Student: The target is a type II toxin-antitoxin system HicA family toxin from Bacillales.

Target sequence: MSKKYKLYQDLKNRKKGRSYDELVSLLRKYGFRVDESKGKGSHCPVVHEKYSDLYWTLSRKKPMGVYHVKKVVKLVEEVLDRE

Starting minibinder: HKVSFPAARGLAMLVLNMVAKSIKKNGMSESDPHYDDVLAKMFQRFMKRVVKYFQANITNEEYEKYQAEIDARLSAKFKDLIDREVAEEIRKHQ

Predicted complex (target, then binder):
């Protein structure tokens, strides 16, 4: 079982208390580009490098709510389903 | 046609900026506990609609060459709809 698949399963099964860094790590492992803007705005867009119809946005500086964790997990599941 | 990654990246930034501006206009500050959820929901909704319009009306090559002009046209086309639906979404949290 790969490191990225273990991280996906962990986030899928335990959604409370997750950080921005954990979500970004999972997203990048599955081919998403997370554009962290320099010095401005707390939000960054998320776009998949191959499947450009997969996108989201994250706050860089706030604790992650379960809603955002659920959406990130769903995005990764869509990538898994296509590959 | 497929939206290229550079075009999708540009459209994502455009939509994010438009939605964020609209939320501020509707009186919800970034410190509001619902701000991130409203932003993310409206971003997803309007990104889908802007991409659909882009696919029907604009090529990847045109966007790469004329991004500023096309961003202005997209902003003008979607501004009122964004303002209306953002206002509606914010009311759900009041």
């Amino acid at each position: 079982m790969s490191k990225k698949y273990k991280l996906y399963q962990d986030l899928k099964n335990r959604k409370k208390g997750r950080s921005y860094d954990e979500l970004v790590s999972l997203l990048r492992k599955y081919g998403f580009r997370v554009d962290e803007s320099k010095g401005k705005g707390s939000h960054c867009p998320v776009v998949h490098e191959k499947y450009s119809d997969l996108y989201w946005t994250l706050s860089r500086k706030k604790p992650m709510g379960v809603y955002h964790v659920k959406k990130v997990v769903k995005l990764v599941e869509e990538v898994l389903d296509r590959e | 046609h497929k939206v290229s990654f550079p075009a999708a990246r540009g459209l994502a930034m455009l939509v994010l900026n438009m939605v964020a501006k609209s939320i501020k206009k509707n009186g919800m500050s970034e410190s509001d506990p619902h701000y991130d959820d409203v932003l993310a929901k409206m971003f997803q909704r309007f990104m889908k609609r802007v991409v659909k319009y882009f696919q029907a009306n604009i090529t990847n090559e045109e966007y790469e060459k004329y991004q500023a002009e096309i961003d202005a046209r997209l902003s003008a086309k979607f501004k009122d709809l964004i303002d209306r639906e953002v206002a509606e979404e914010i009311r759900k949290h009041q």

Tutor: All structures and binding changes here are computed, not measured.

Student: Would the Asn17Asp mutant bind less well than the starting design?

Tutor: No, it is predicted to bind about as well. Asn17, in the binder's first helix, has no stable partner. Aspartate forms a salt bridge with target Lys40, but without evident benefit, so asparagine stays.

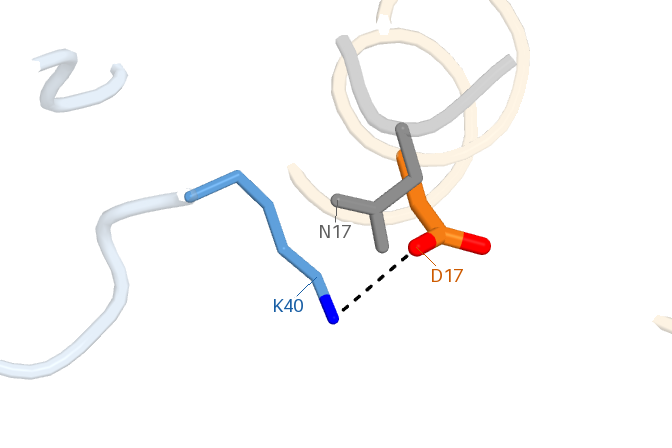
Asn17Asp near target Lys40, with the old side chain gray, the new one orange and target residues blue. Only one of the repeated predictions is pictured each time, with dashes for its possible hydrogen bonds; the discussion ignores those that don't recur across predictions.

Student: Would Leu39Gln bind better or worse?

Tutor: Neither; the prediction is about the same. Both side chains rest against target His43 from the binder's second helix, suggesting that this contact tolerates a polar group. Leucine stays.

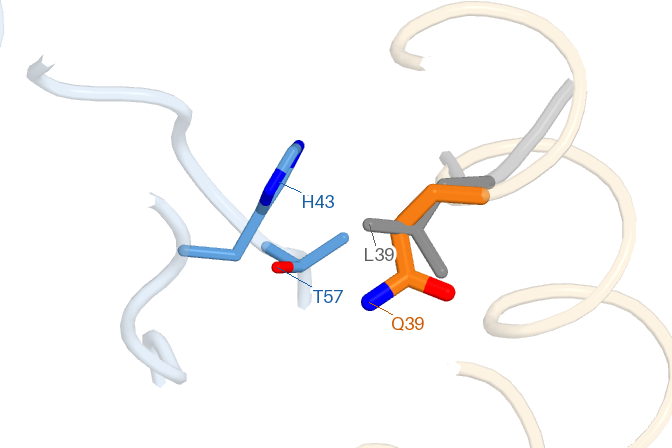
Leu39Gln with target His43 and Thr57.

Student: Is Phe43Tyr positive, negative or null for affinity?

Tutor: Negative, by prediction. Phe43, in the binder's second helix, lies against target Tyr55, Trp56 and Thr57. Tyrosine hydrogen-bonds to the Trp56 backbone but loses Tyr55, so accommodating its hydroxyl may spoil the aromatic packing.

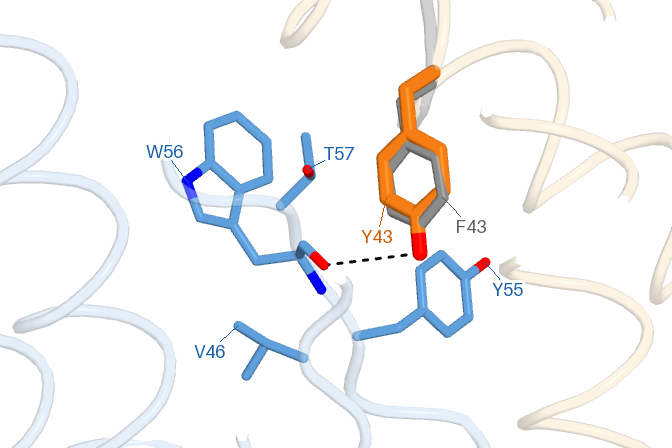
Phe43Tyr with target Tyr55, Trp56 and Thr57.

Student: What happens when the binder carries Leu16Thr?

Tutor: Predicted binding improves. In the first helix, leucine touches target His43, whereas the smaller, polar threonine hydrogen-bonds to target Thr57, which may explain the gain. Binder Asp32 and Asp36 also pick up target Lys61, though Asp36 loses its hydrogen bond to His43. This becomes the working design.

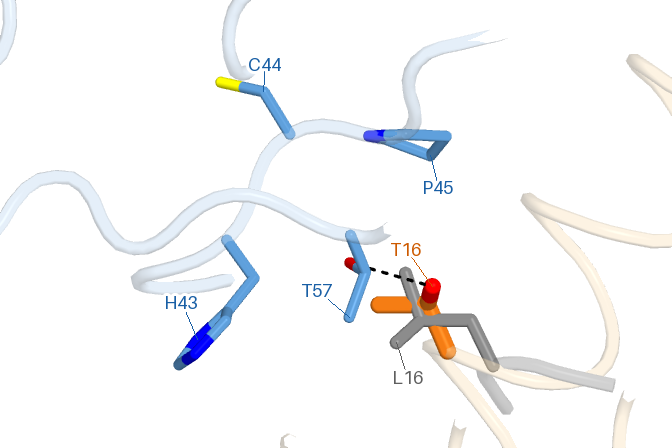
Leu16Thr with target His43, Pro45 and Thr57.

Student: True or false: with Asn17Asp added, this working design binds about equally?

Tutor: True, as modelled. Here neither residue holds a target contact, and binder Asp32 and Asp36 lose their new contacts with target Lys61. The substitution is left out.

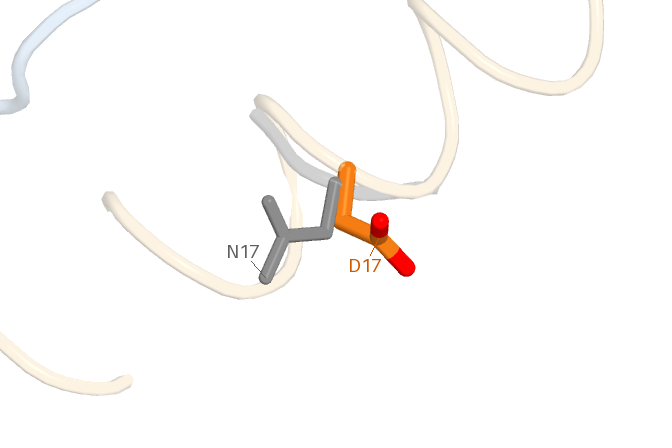
Asn17Asp, with no target residue near enough to draw.

Student: Would Phe5Asp + Lys48Gly bind less well than the working design?

Tutor: Yes, far less well in the prediction. The binder's first-helix Phe5 spans target Arg33, Val47, His48 and Glu49; aspartate offers only a salt bridge to Arg33. Binder Arg9 also loses its bridge to target Asp35. Position 48 only grazes target Tyr55 either way, but glycine may destabilize the second helix, so either substitution could contribute.

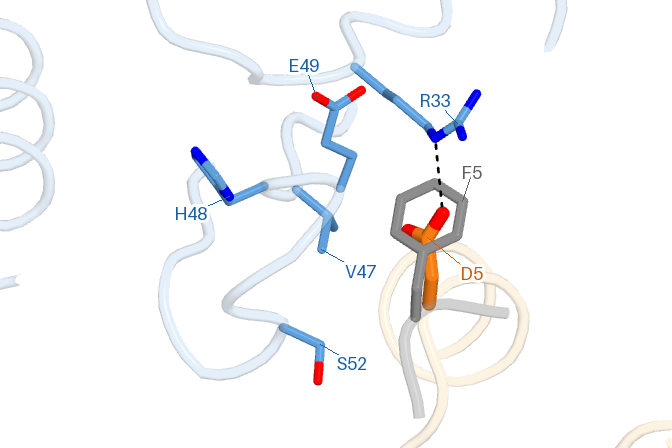
Phe5Asp with target Arg33, Val47, His48 and Glu49.

Student: Would Leu39Val + Val51Phe bind better or worse?

Tutor: About the same is expected. Valine keeps leucine's contact with target His43. Further along the second helix, phenylalanine reaches target Ser52 and Asp53 as well as the original partner, Tyr55. The wider contact brings no net gain, and the pair is set aside.

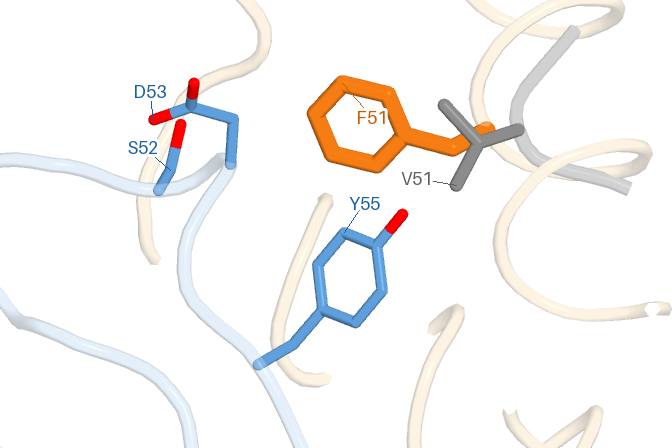
Val51Phe with target Ser52, Asp53 and Tyr55.

Student: How would you rate Arg9Leu + Phe43Glu for affinity?

Tutor: Strongly negative, by prediction. The mutant cannot be placed reliably on the target, so its contacts are unknown. Removing the first helix's salt bridge to target Asp35 could hurt, as could replacing the ring beside target Tyr55 and Trp56 with a charge.

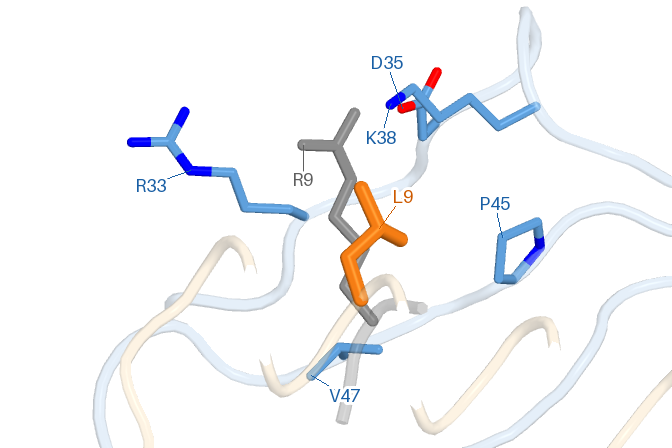
Arg9Leu with target Arg33, Asp35 and Val47.

Student: What does Val51Met do to binding?

Tutor: It is expected to stay level. Methionine touches target Tyr55 as valine does, so extra length seems to offer little. Valine stays.

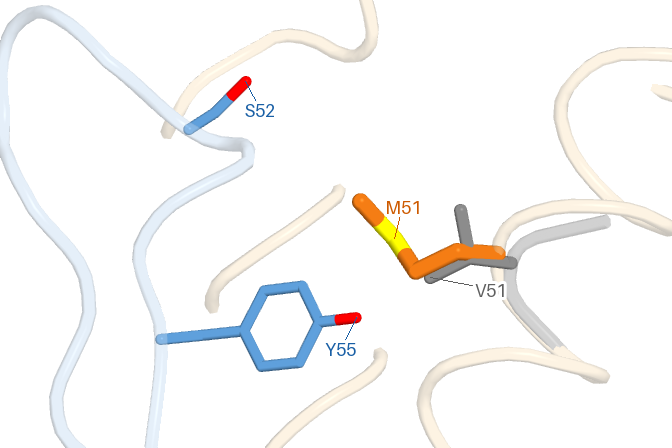
Val51Met with target Ser52 and Tyr55.

Student: Suppose I claim that Lys2Arg + Tyr35Phe binds about as well as the working design.

Tutor: The prediction agrees. In the binder's opening loop, arginine trades lysine's hydrogen bond with the backbone of target Lys50 for one with target Ser52. In the second helix, either ring at 35 meets target His43, so the hydroxyl seems dispensable here. Neither substitution is kept.

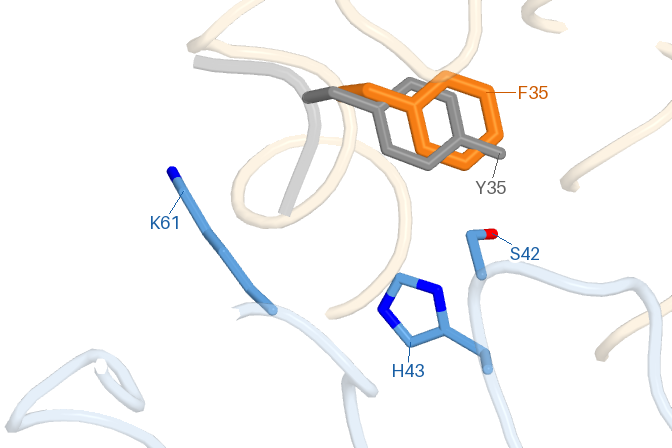
Tyr35Phe with target Ser42, His43 and Lys61.

Student: Would Phe43Arg bind less well?

Tutor: Yes, predicted binding falls sharply, and no trustworthy bound arrangement emerges. A flexible, charged side chain is presumably a poor replacement for a nonpolar ring against target Tyr55, Trp56 and Thr57.

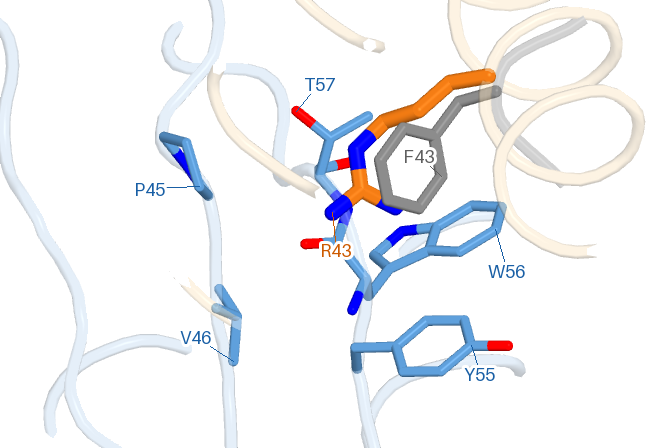
Phe43Arg laid onto the earlier design's pose, with target Tyr55, Trp56 and Thr57.

Student: Is Lys2His + Gln44Phe better or worse than the working design?

Tutor: Much worse, as computed. Histidine loses the hydrogen bond to target Lys50. In the second helix, phenylalanine still touches target Trp56 but cannot make glutamine's hydrogen bond to target Lys71. Both polar losses may matter, and their shares cannot be separated.

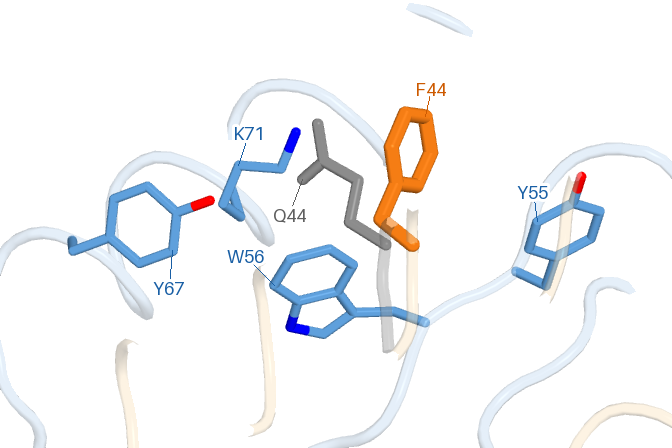
Gln44Phe with target Trp56, Tyr67 and Lys71.

Student: Positive, negative or null for Leu39Val + Val50Leu?

Tutor: Positive for predicted affinity, and both join the working design. Position 39 still meets target His43, while position 50, also in the second helix, has no lasting target contact before or after. Elsewhere, binder Met13 reaches target Asp35, binder Tyr35 hydrogen-bonds to target Ser42, and binder Asp36 forms a salt bridge with target Lys61, though backbone hydrogen bonds to Lys61 disappear. The helices may settle differently, but neither substitution can be credited alone.

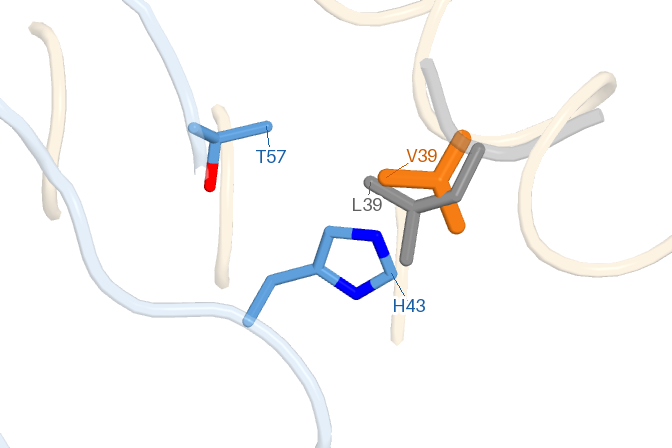
Leu39Val with target His43 and Thr57.

Student: What happens with Arg9Val + Phe43Val?

Tutor: Modelled binding deteriorates greatly. Binder Val9 touches target Val47 instead of pairing with target Asp35, and binder Val43 keeps target Thr57 but loses Tyr55 and Trp56. Binder Thr16 also loses its hydrogen bond. Valine plausibly lacks the charge for one site and the reach for the other.

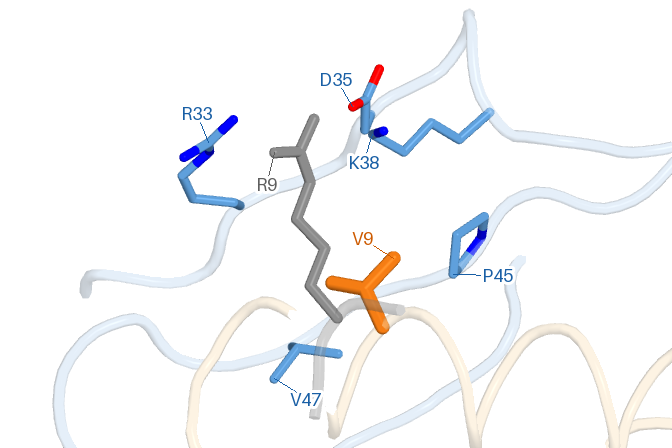
Arg9Val with target Arg33, Asp35 and Val47.

Student: True or false: Phe5Tyr + Phe43Asn and the working design bind about equally?

Tutor: False; the mutant is predicted to bind far worse. Tyrosine keeps target Arg33 and Val47 but loses His48 and Glu49. Asparagine hydrogen-bonds to target Thr57 but gives up the aromatic packing. A new hydrogen bond again seems not to repay lost packing, though either substitution could be responsible.

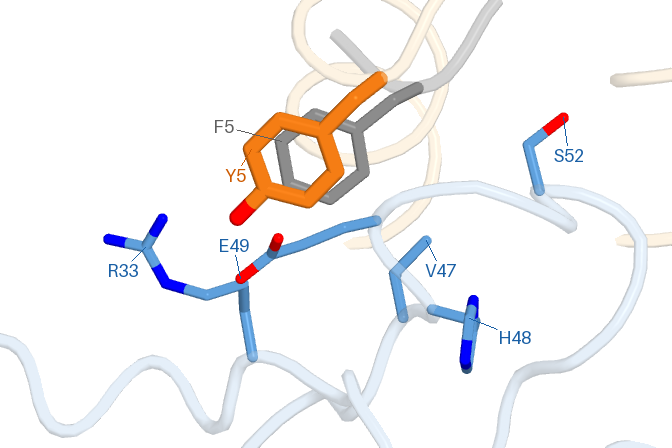
Phe5Tyr with target Arg33, Val47, His48 and Glu49.

Student: Would Asp36Ala bind less well?

Tutor: Yes, a large loss is predicted. From the binder's second helix, Asp36 hydrogen-bonds to target Ser59, pairs with target Lys61 and touches target His68. Alanine keeps only His68, suggesting that this patch needs a polar partner.

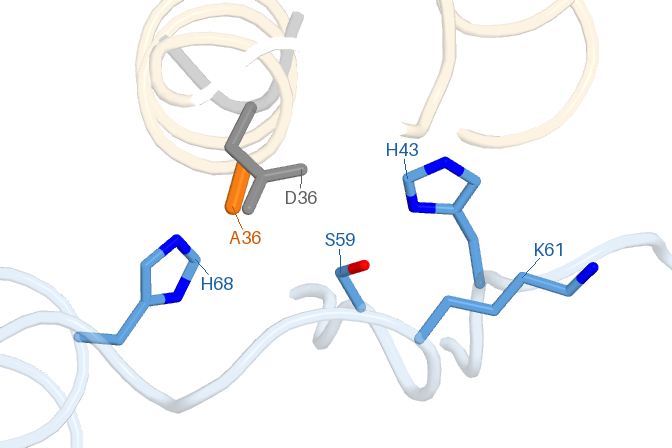
Asp36Ala with target Ser59, Lys61 and His68.

Student: Would Ala40Thr bind better or worse?

Tutor: Better, in the prediction, so it is kept. This second-helix alanine touches target Trp56 and Tyr67, while threonine touches only Trp56, which alone does not explain the gain. Its neighbours may adjust favorably: binder Gln44 now hydrogen-bonds to Tyr67, and binder Asp36 to target His43. However, Asp36 gives up its bonds to target Ser59 and Lys61, and binder Val51 leaves target Tyr55.

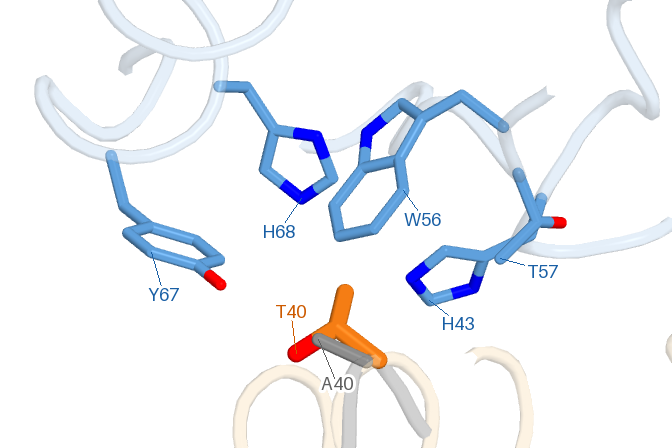
Ala40Thr with target His43, Trp56 and Tyr67.

Student: Which design is best overall?

Tutor: The one carrying Leu16Thr + Leu39Val + Ala40Thr + Val50Leu, predicted to bind far better than the start, with a confidently modelled interface.

Final sequence: HKVSFPAARGLAMLVTNMVAKSIKKNGMSESDPHYDDVVTKMFQRFMKRLVKYFQANITNEEYEKYQAEIDARLSAKFKDLIDREVAEEIRKHQ

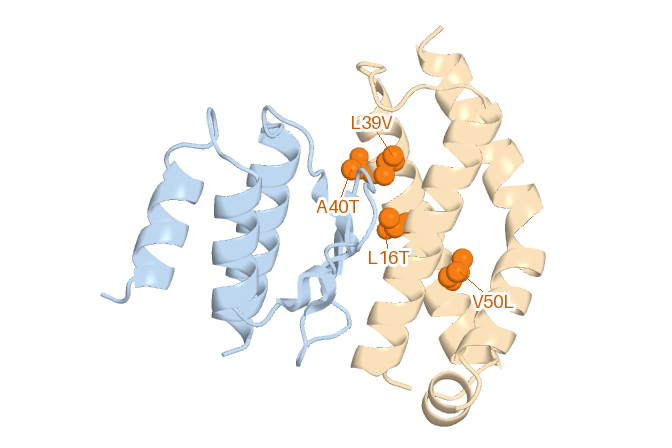
The final complex, with the target pale blue, the binder pale orange and side chains that differ from the start as orange spheres.

Student: What does this target want from a binder?

Tutor: The predictions most clearly favor phenylalanine at binder position 43, against target Tyr55, Trp56 and Thr57, and aspartate at 36, which ends up hydrogen-bonded to target His43 and His68. They also favor threonine at 16, bonding to Thr57, and at 40, beside Trp56. Binder Val39 and Leu50 are favored as a pair.

Paired substitutions suggest, less certainly, keeping the binder's Phe5 ring against target Val47 and its neighbours, its positive Arg9 opposite target Asp35, and its polar Gln44 near target Tyr67. Avoid a charge or an added hydroxyl at 43, probably small side chains there too, and alanine at 36. Expect little from aspartate at 17 or extra bulk at 51.